Q: What surface does this minibinder cover? Its target is the YprB ribonuclease H-like domain-containing protein from Methylacidiphilum.

Target: MATKHIVYLDVETQNSASEVGGWQKKHLMRISIAVIYSSLHNKYFIFREEEIDQLLAMLRESDCIVGFNILGFDIPVLDSYSVFSLSTLPCIDLLFDIEKRISRRIKLEQLARATLGIGKTAHGLQALRWWKEGKLLDIAEYCCYDVKITKLLHEYGVKNGKVYYFNENGIKEPIPVNWKID

Starting binder: MISEFSKEEKEKILEFLKKLLNTDPDKKDEIKKFLKDFENKSFSEIISFFFNVFDIEVASELKKYLE

Predicted starting complex, target first:
């Protein structure tokens, strides 16, 4: 059996939806840094806006794209760079899947903390500030870390059939998941 | 704002990698291979190398070295 090529994806933008006049204008948000982790190559790939065609080619070659809110953010933003619709590519969106199961949107940080015992040191809005300050390396580091956490969370869910979050009372609760890619 | 590393920045990165080559034997072969044709490496290739070959903490040290 051929090994599945899984790509873990996260992107950061130059502008927020608010800054460009709303989500309907997401084509104006523009990529600052995009990162994937490729299970086939066992490595991270980092892309600037001028390199997005290479990213798109890798997404099309993959068997599955895994991410966190990628159906709600990353894929729609990237779609403005593609002549072909990216919405037909196989995806597992961990946020969408968890939301479907428990009727709540849980932040990646909260899932990582409860499931993996690890935290995040920066917030997503910081990448917008770093762009304006010309701090491209900080954006890349942040984006790589989010891809790493997403990958670890996905792998944990595949291995264990569940992930965790802390409920409103601070109690760790399981969320059954089925994220195996065949 | 989006640019390649300057010539000066690439020279600093080269010196940093040479230092690691002399002090990190586990990464020696990967660093040597990367240094071939280093003058033509792009921003994305260099940053990818650091995140793939070293942990995030070493990449943070690179940021401090370039400042």

A: It covers a target strand and loop, from K43 to E51, and a helical patch, from L136 to K148. There, hydrophobic I46, L136 and L137 lie among charged residues such as R48 and E141. The binder mainly uses helices 3 and 4 and its N-terminal loop. All structures and outcomes here are computed, not measured.

Q: Do F51H and N52Q, in helix 3, bring about stronger binding than the start?

A: No, predicted binding weakens, so the start remains the running best. Binder F51 rests against target E141 and C144, while N52 touches target K43 and hydrogen-bonds to the Y44 backbone. The variant cannot be placed reliably, so its contacts are unknown.

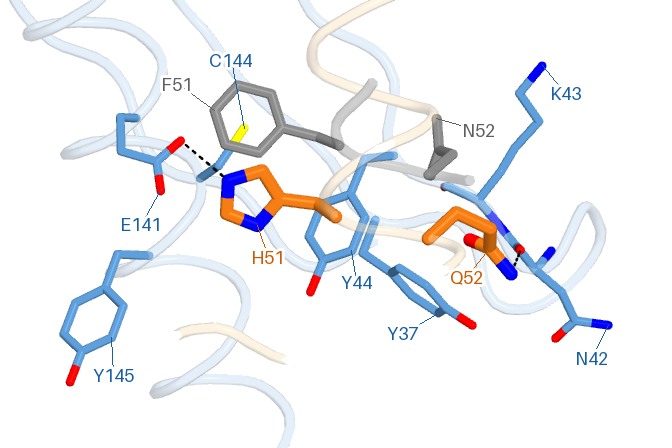
F51H and N52Q near target K43, Y44, E141 and C144, with old side chains gray, new ones orange and target residues blue. Each close-up shows one of several predicted models, with close polar atoms joined by dashes; the text goes by what most predictions agree on, which may be fewer bonds.

Q: Say whether F51M raises binding.

A: It doesn't; predicted binding is flat, and F51 stays. Methionine keeps the contact with target C144 and trades E141 for Y44, suggesting that another large hydrophobic side chain can serve here.

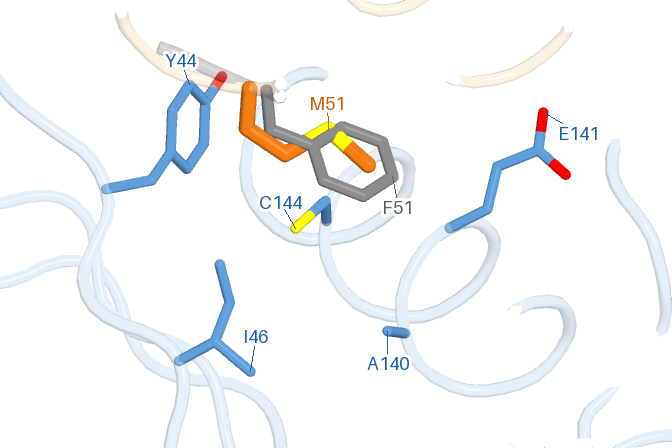
F51M beside target Y44, E141 and C144.

Q: With I47V in helix 3, is binding tightened or loosened?

A: Tightened, by the look of the prediction, and V47 is carried forward. Both side chains lie against target I46 and L137. Valine, one carbon smaller, may fit more comfortably, though the contacts don't explain the gain.

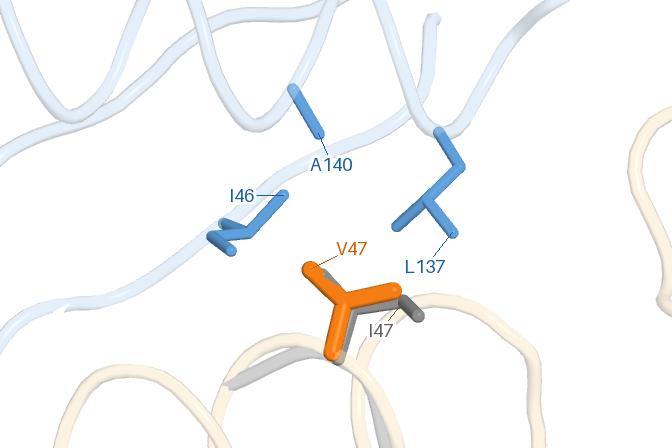
I47V beside target I46, L137 and A140.

Q: If S42T and S48Q went in, would the complex be more or less stable?

A: More stable, as modelled, and both are kept. In the running best, S48 of helix 3 only grazes target Y44, F45 and I46. The longer glutamine lies against all three and hydrogen-bonds to the I46 backbone. Binder loop residue 42 skims target E51 before, and R48 too afterward. Glutamine's reach is a plausible cause, but neither edit is tested alone.

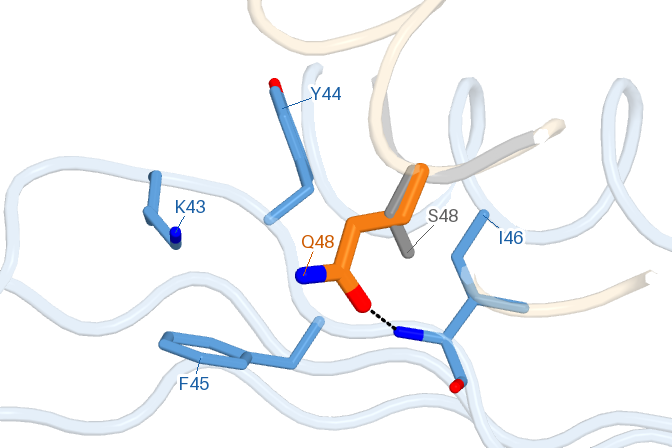
S48Q alongside target Y44, F45 and I46.

Q: After F43M and N52H, both in helix 3, how well does this binder bind?

A: Probably far less well, according to the prediction, so both are dropped. Binder F43 spreads its ring over target R48, L136 and L137, and N52 bonds to the target's Y44 backbone. No dependable arrangement emerges for the variant, and either edit could be responsible.

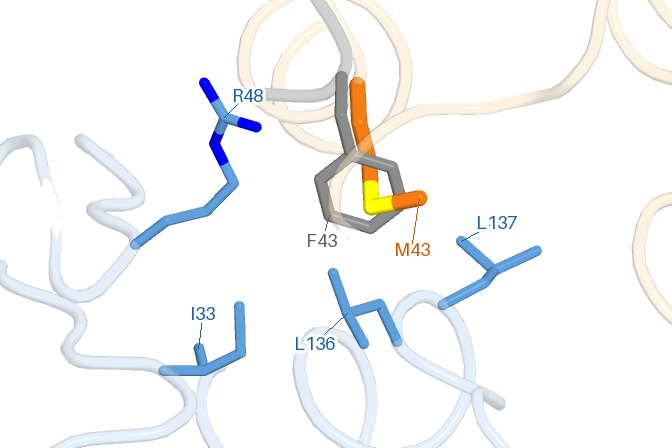
F43M among target R48, L136 and L137.

Q: A colleague asks whether the S44I and N52Y variant binds more poorly or more strongly than the running best. Your opinion?

A: Far more poorly, as computed, and neither edit stays. In helix 3, S44 hydrogen-bonds to target E51, which an isoleucine side chain cannot do. Tyrosine may be too bulky to replace asparagine against target Y44. Both are inferences, since the variant's position is uncertain.

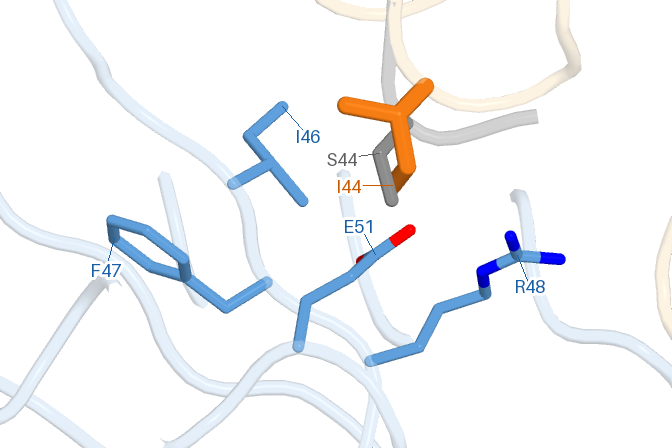
S44I near target I46, R48 and E51.

Q: Do I56Y and S60R, in helix 4, bring about stronger binding?

A: No; predicted binding matches the running best, which stands. Y56 keeps isoleucine's contacts with target E141 and Y145 and adds a hydrogen bond to E141. R60 replaces serine's hydrogen bond to E141 with a salt bridge. However, binder F51 loses target I46 and A140, perhaps offsetting those additions.

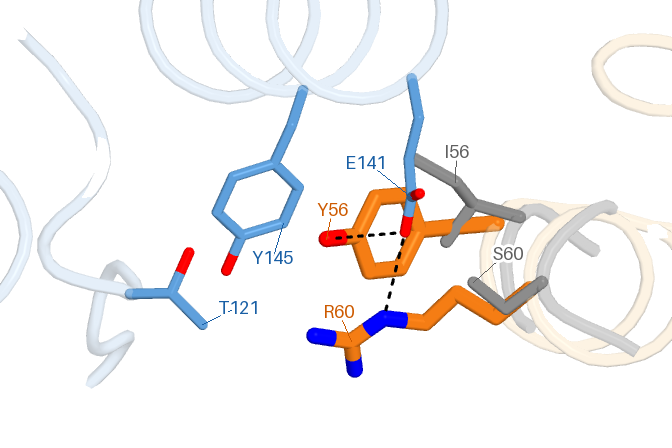
I56Y and S60R near target E141 and Y145.

Q: Say whether N52L with I56K raises binding.

A: It doesn't; it sharply lowers predicted binding, and both are discarded. Leucine lacks asparagine's amide for bonding to the target's Y44 backbone, and lysine puts a charge where isoleucine meets target E141 and Y145. Without a trustworthy model of this complex, the cause stays open.

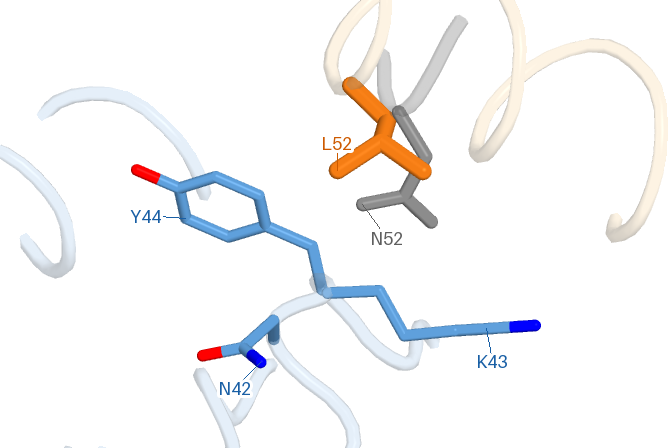
N52L beside target N42, K43 and Y44.

Q: With E57G in helix 4, is binding tightened or loosened?

A: Seemingly neither, in the prediction, so the running best is unchanged. Neither residue holds a steady contact with the target. Binder M1 lets go of target W131 and G134 at no apparent cost.

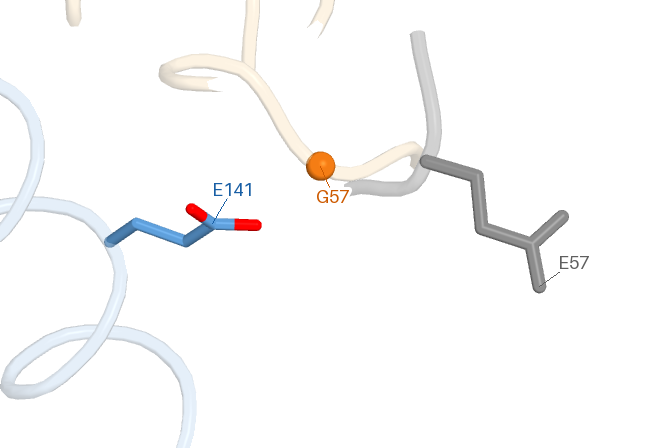
E57G with target E141.

Q: If S44I and L66P went in, would the complex be more or less stable?

A: Much less stable, as modelled, so neither is kept. Isoleucine removes the hydroxyl that bonds to target E51. Binder L66 only brushes target L137, but proline could distort helix 4. The variant finds no convincing placement, so neither explanation is confirmed.

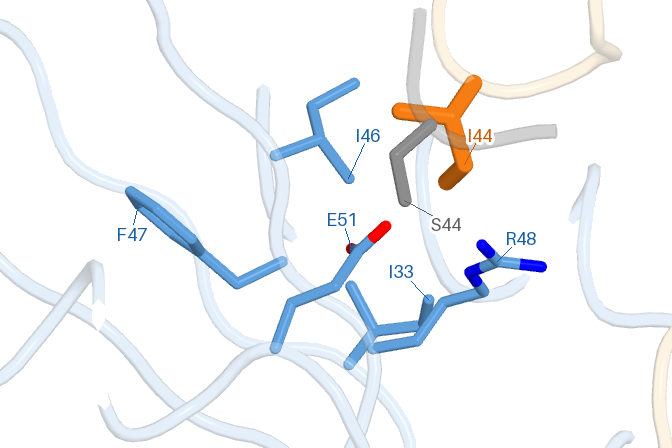
S44I with target I33, I46, R48 and E51.

Q: After I2L, in the N-terminal loop, how well does the binder bind?

A: It is expected to bind about as well as before, and I2 stays. Isoleucine's faint contact with target L136 disappears, as does binder M1's with target G134, suggesting that neither matters much.

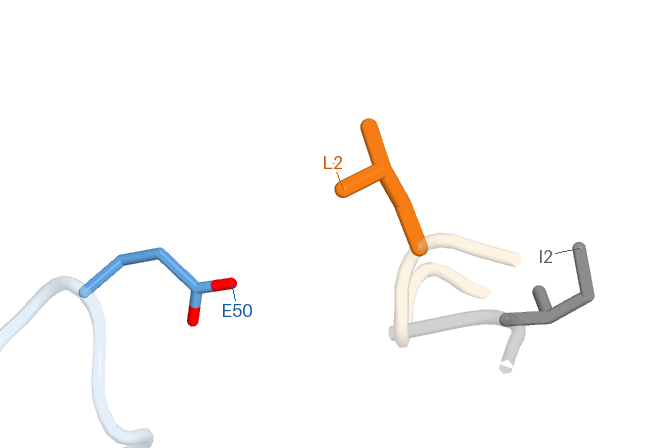
I2L with target E50.

Q: My colleague also wonders about the loop edits S3G and D24N. Does that variant bind more poorly or more strongly?

A: More strongly, by prediction, and it becomes the running best. G3 keeps the backbone hydrogen bond to target R48 but gives up serine's bond to target E50. Binder residue 24 has no lasting target contact either way. Binder M1 loses target W131 and G134, and F51 loses target I46. These losses don't explain the gain.

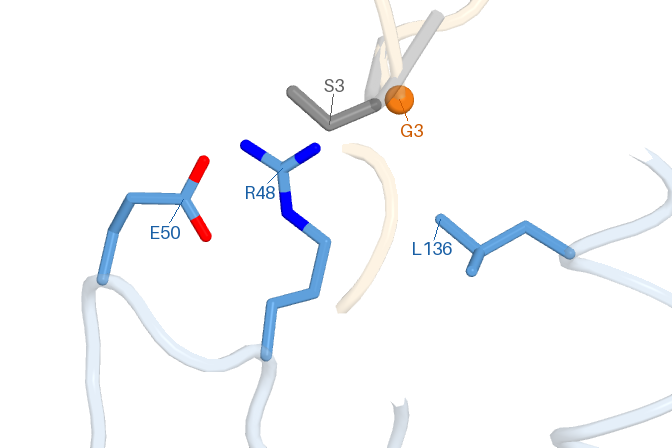
S3G near target R48, E50 and L136.

Q: Does S60K bring about stronger binding?

A: No; computed binding is level with the running best, so S60 remains. Lysine leans against target E141 in place of serine's hydrogen bond. As with arginine earlier, a positive charge here brings no evident advantage.

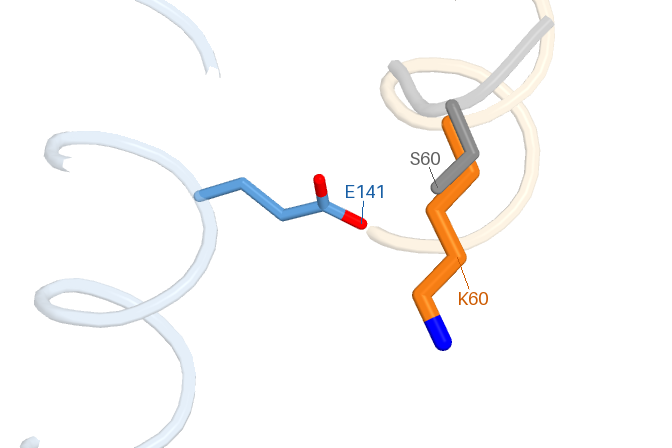
S60K beside target E141.

Q: Say whether E4L with L62R raises binding.

A: It doesn't; predicted binding falls steeply, and both are rejected. In the binder's loop, L4 touches target R48 and L136 but forfeits glutamate's salt bridge to R48. In helix 4, R62 loses leucine's hydrophobic contact with target L137. Binder G3 also loses its bond to R48, and binder Q48 leaves target Y44 and F45. Either edit could be disrupting a good chemical match.

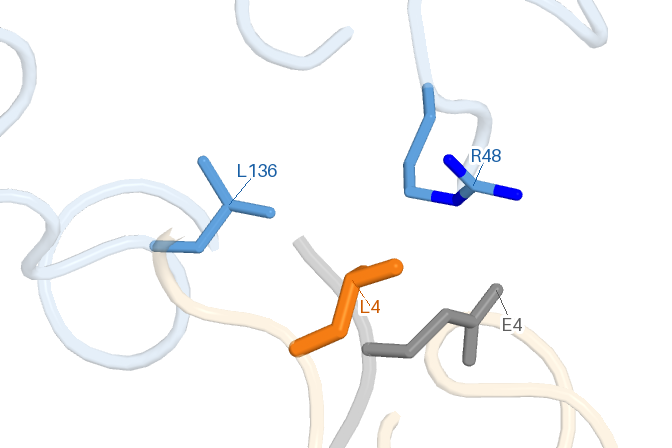
E4L beside target R48 and L136.

Q: With D55G, in the loop before helix 4, and E57G, is binding tightened or loosened?

A: Greatly tightened, by the look of the prediction, and both are kept. Neither position steadily contacts the target before or after. Elsewhere, binder I2 gains a backbone hydrogen bond to target R48, F51 regains target I46, I56 shifts from target Y145 to C144, and S60 loses its bond to target E141. Glycine's backbone freedom may let the helices settle differently. E57G alone is neutral in an earlier design, which points to D55G or the combination.

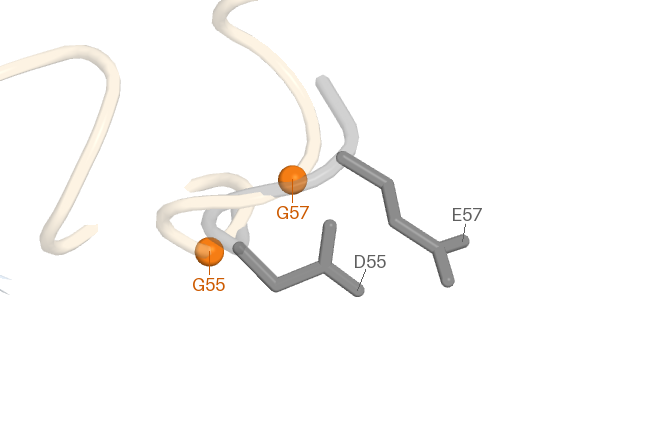
D55G and E57G, with no target residue close enough to be drawn.

Q: Which design is best overall?

A: The one carrying S3G, D24N, S42T, I47V, S48Q, D55G and E57G. It is predicted to bind far better than the start, with a confidently modelled interface.

Final binder: MIGEFSKEEKEKILEFLKKLLNTNPDKKDEIKKFLKDFENKTFSEIVQFFFNVFGIGVASELKKYLE

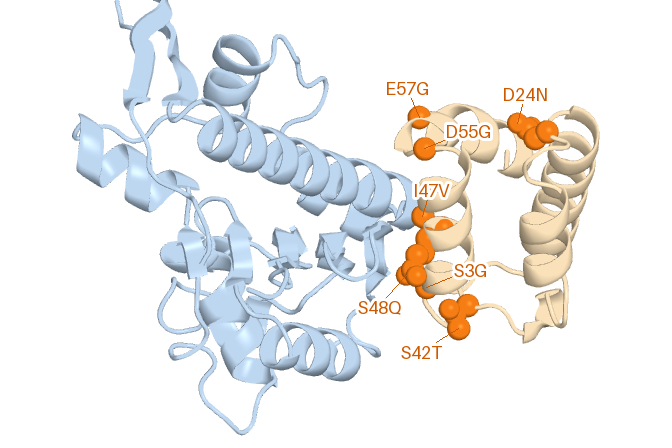
The final complex, with the target pale blue, the binder pale orange and side chains that differ from the start as orange spheres.

Q: What does this target want from a binder?

A: The predictions favor a hydrophobic center: binder F43 on target R48, L136 and L137, a compact V47 on I46 and L137, and a large nonpolar residue at binder position 51 against target C144. Binder I56 and L62 extend that cover.

Around it, they favor well-placed polar groups. Binder Q48 and N52 offer amides to the target strand's backbone, and S44 a hydroxyl to target E51. Acidic E4 and the neighboring binder backbone hold target R48, while the binder's basic K63 pairs with target D138 and E141. Glycines at binder positions 3, 55 and 57 accompany gains, so backbone flexibility deserves attention too.

Extra positive charge at binder position 60 earns no predicted benefit. The predictions discourage replacing N52 or introducing S44I, and also the pairs containing F43M, F51H, I56K, L66P, or E4L with L62R, though all those losses come from paired edits and none can be pinned on one alone.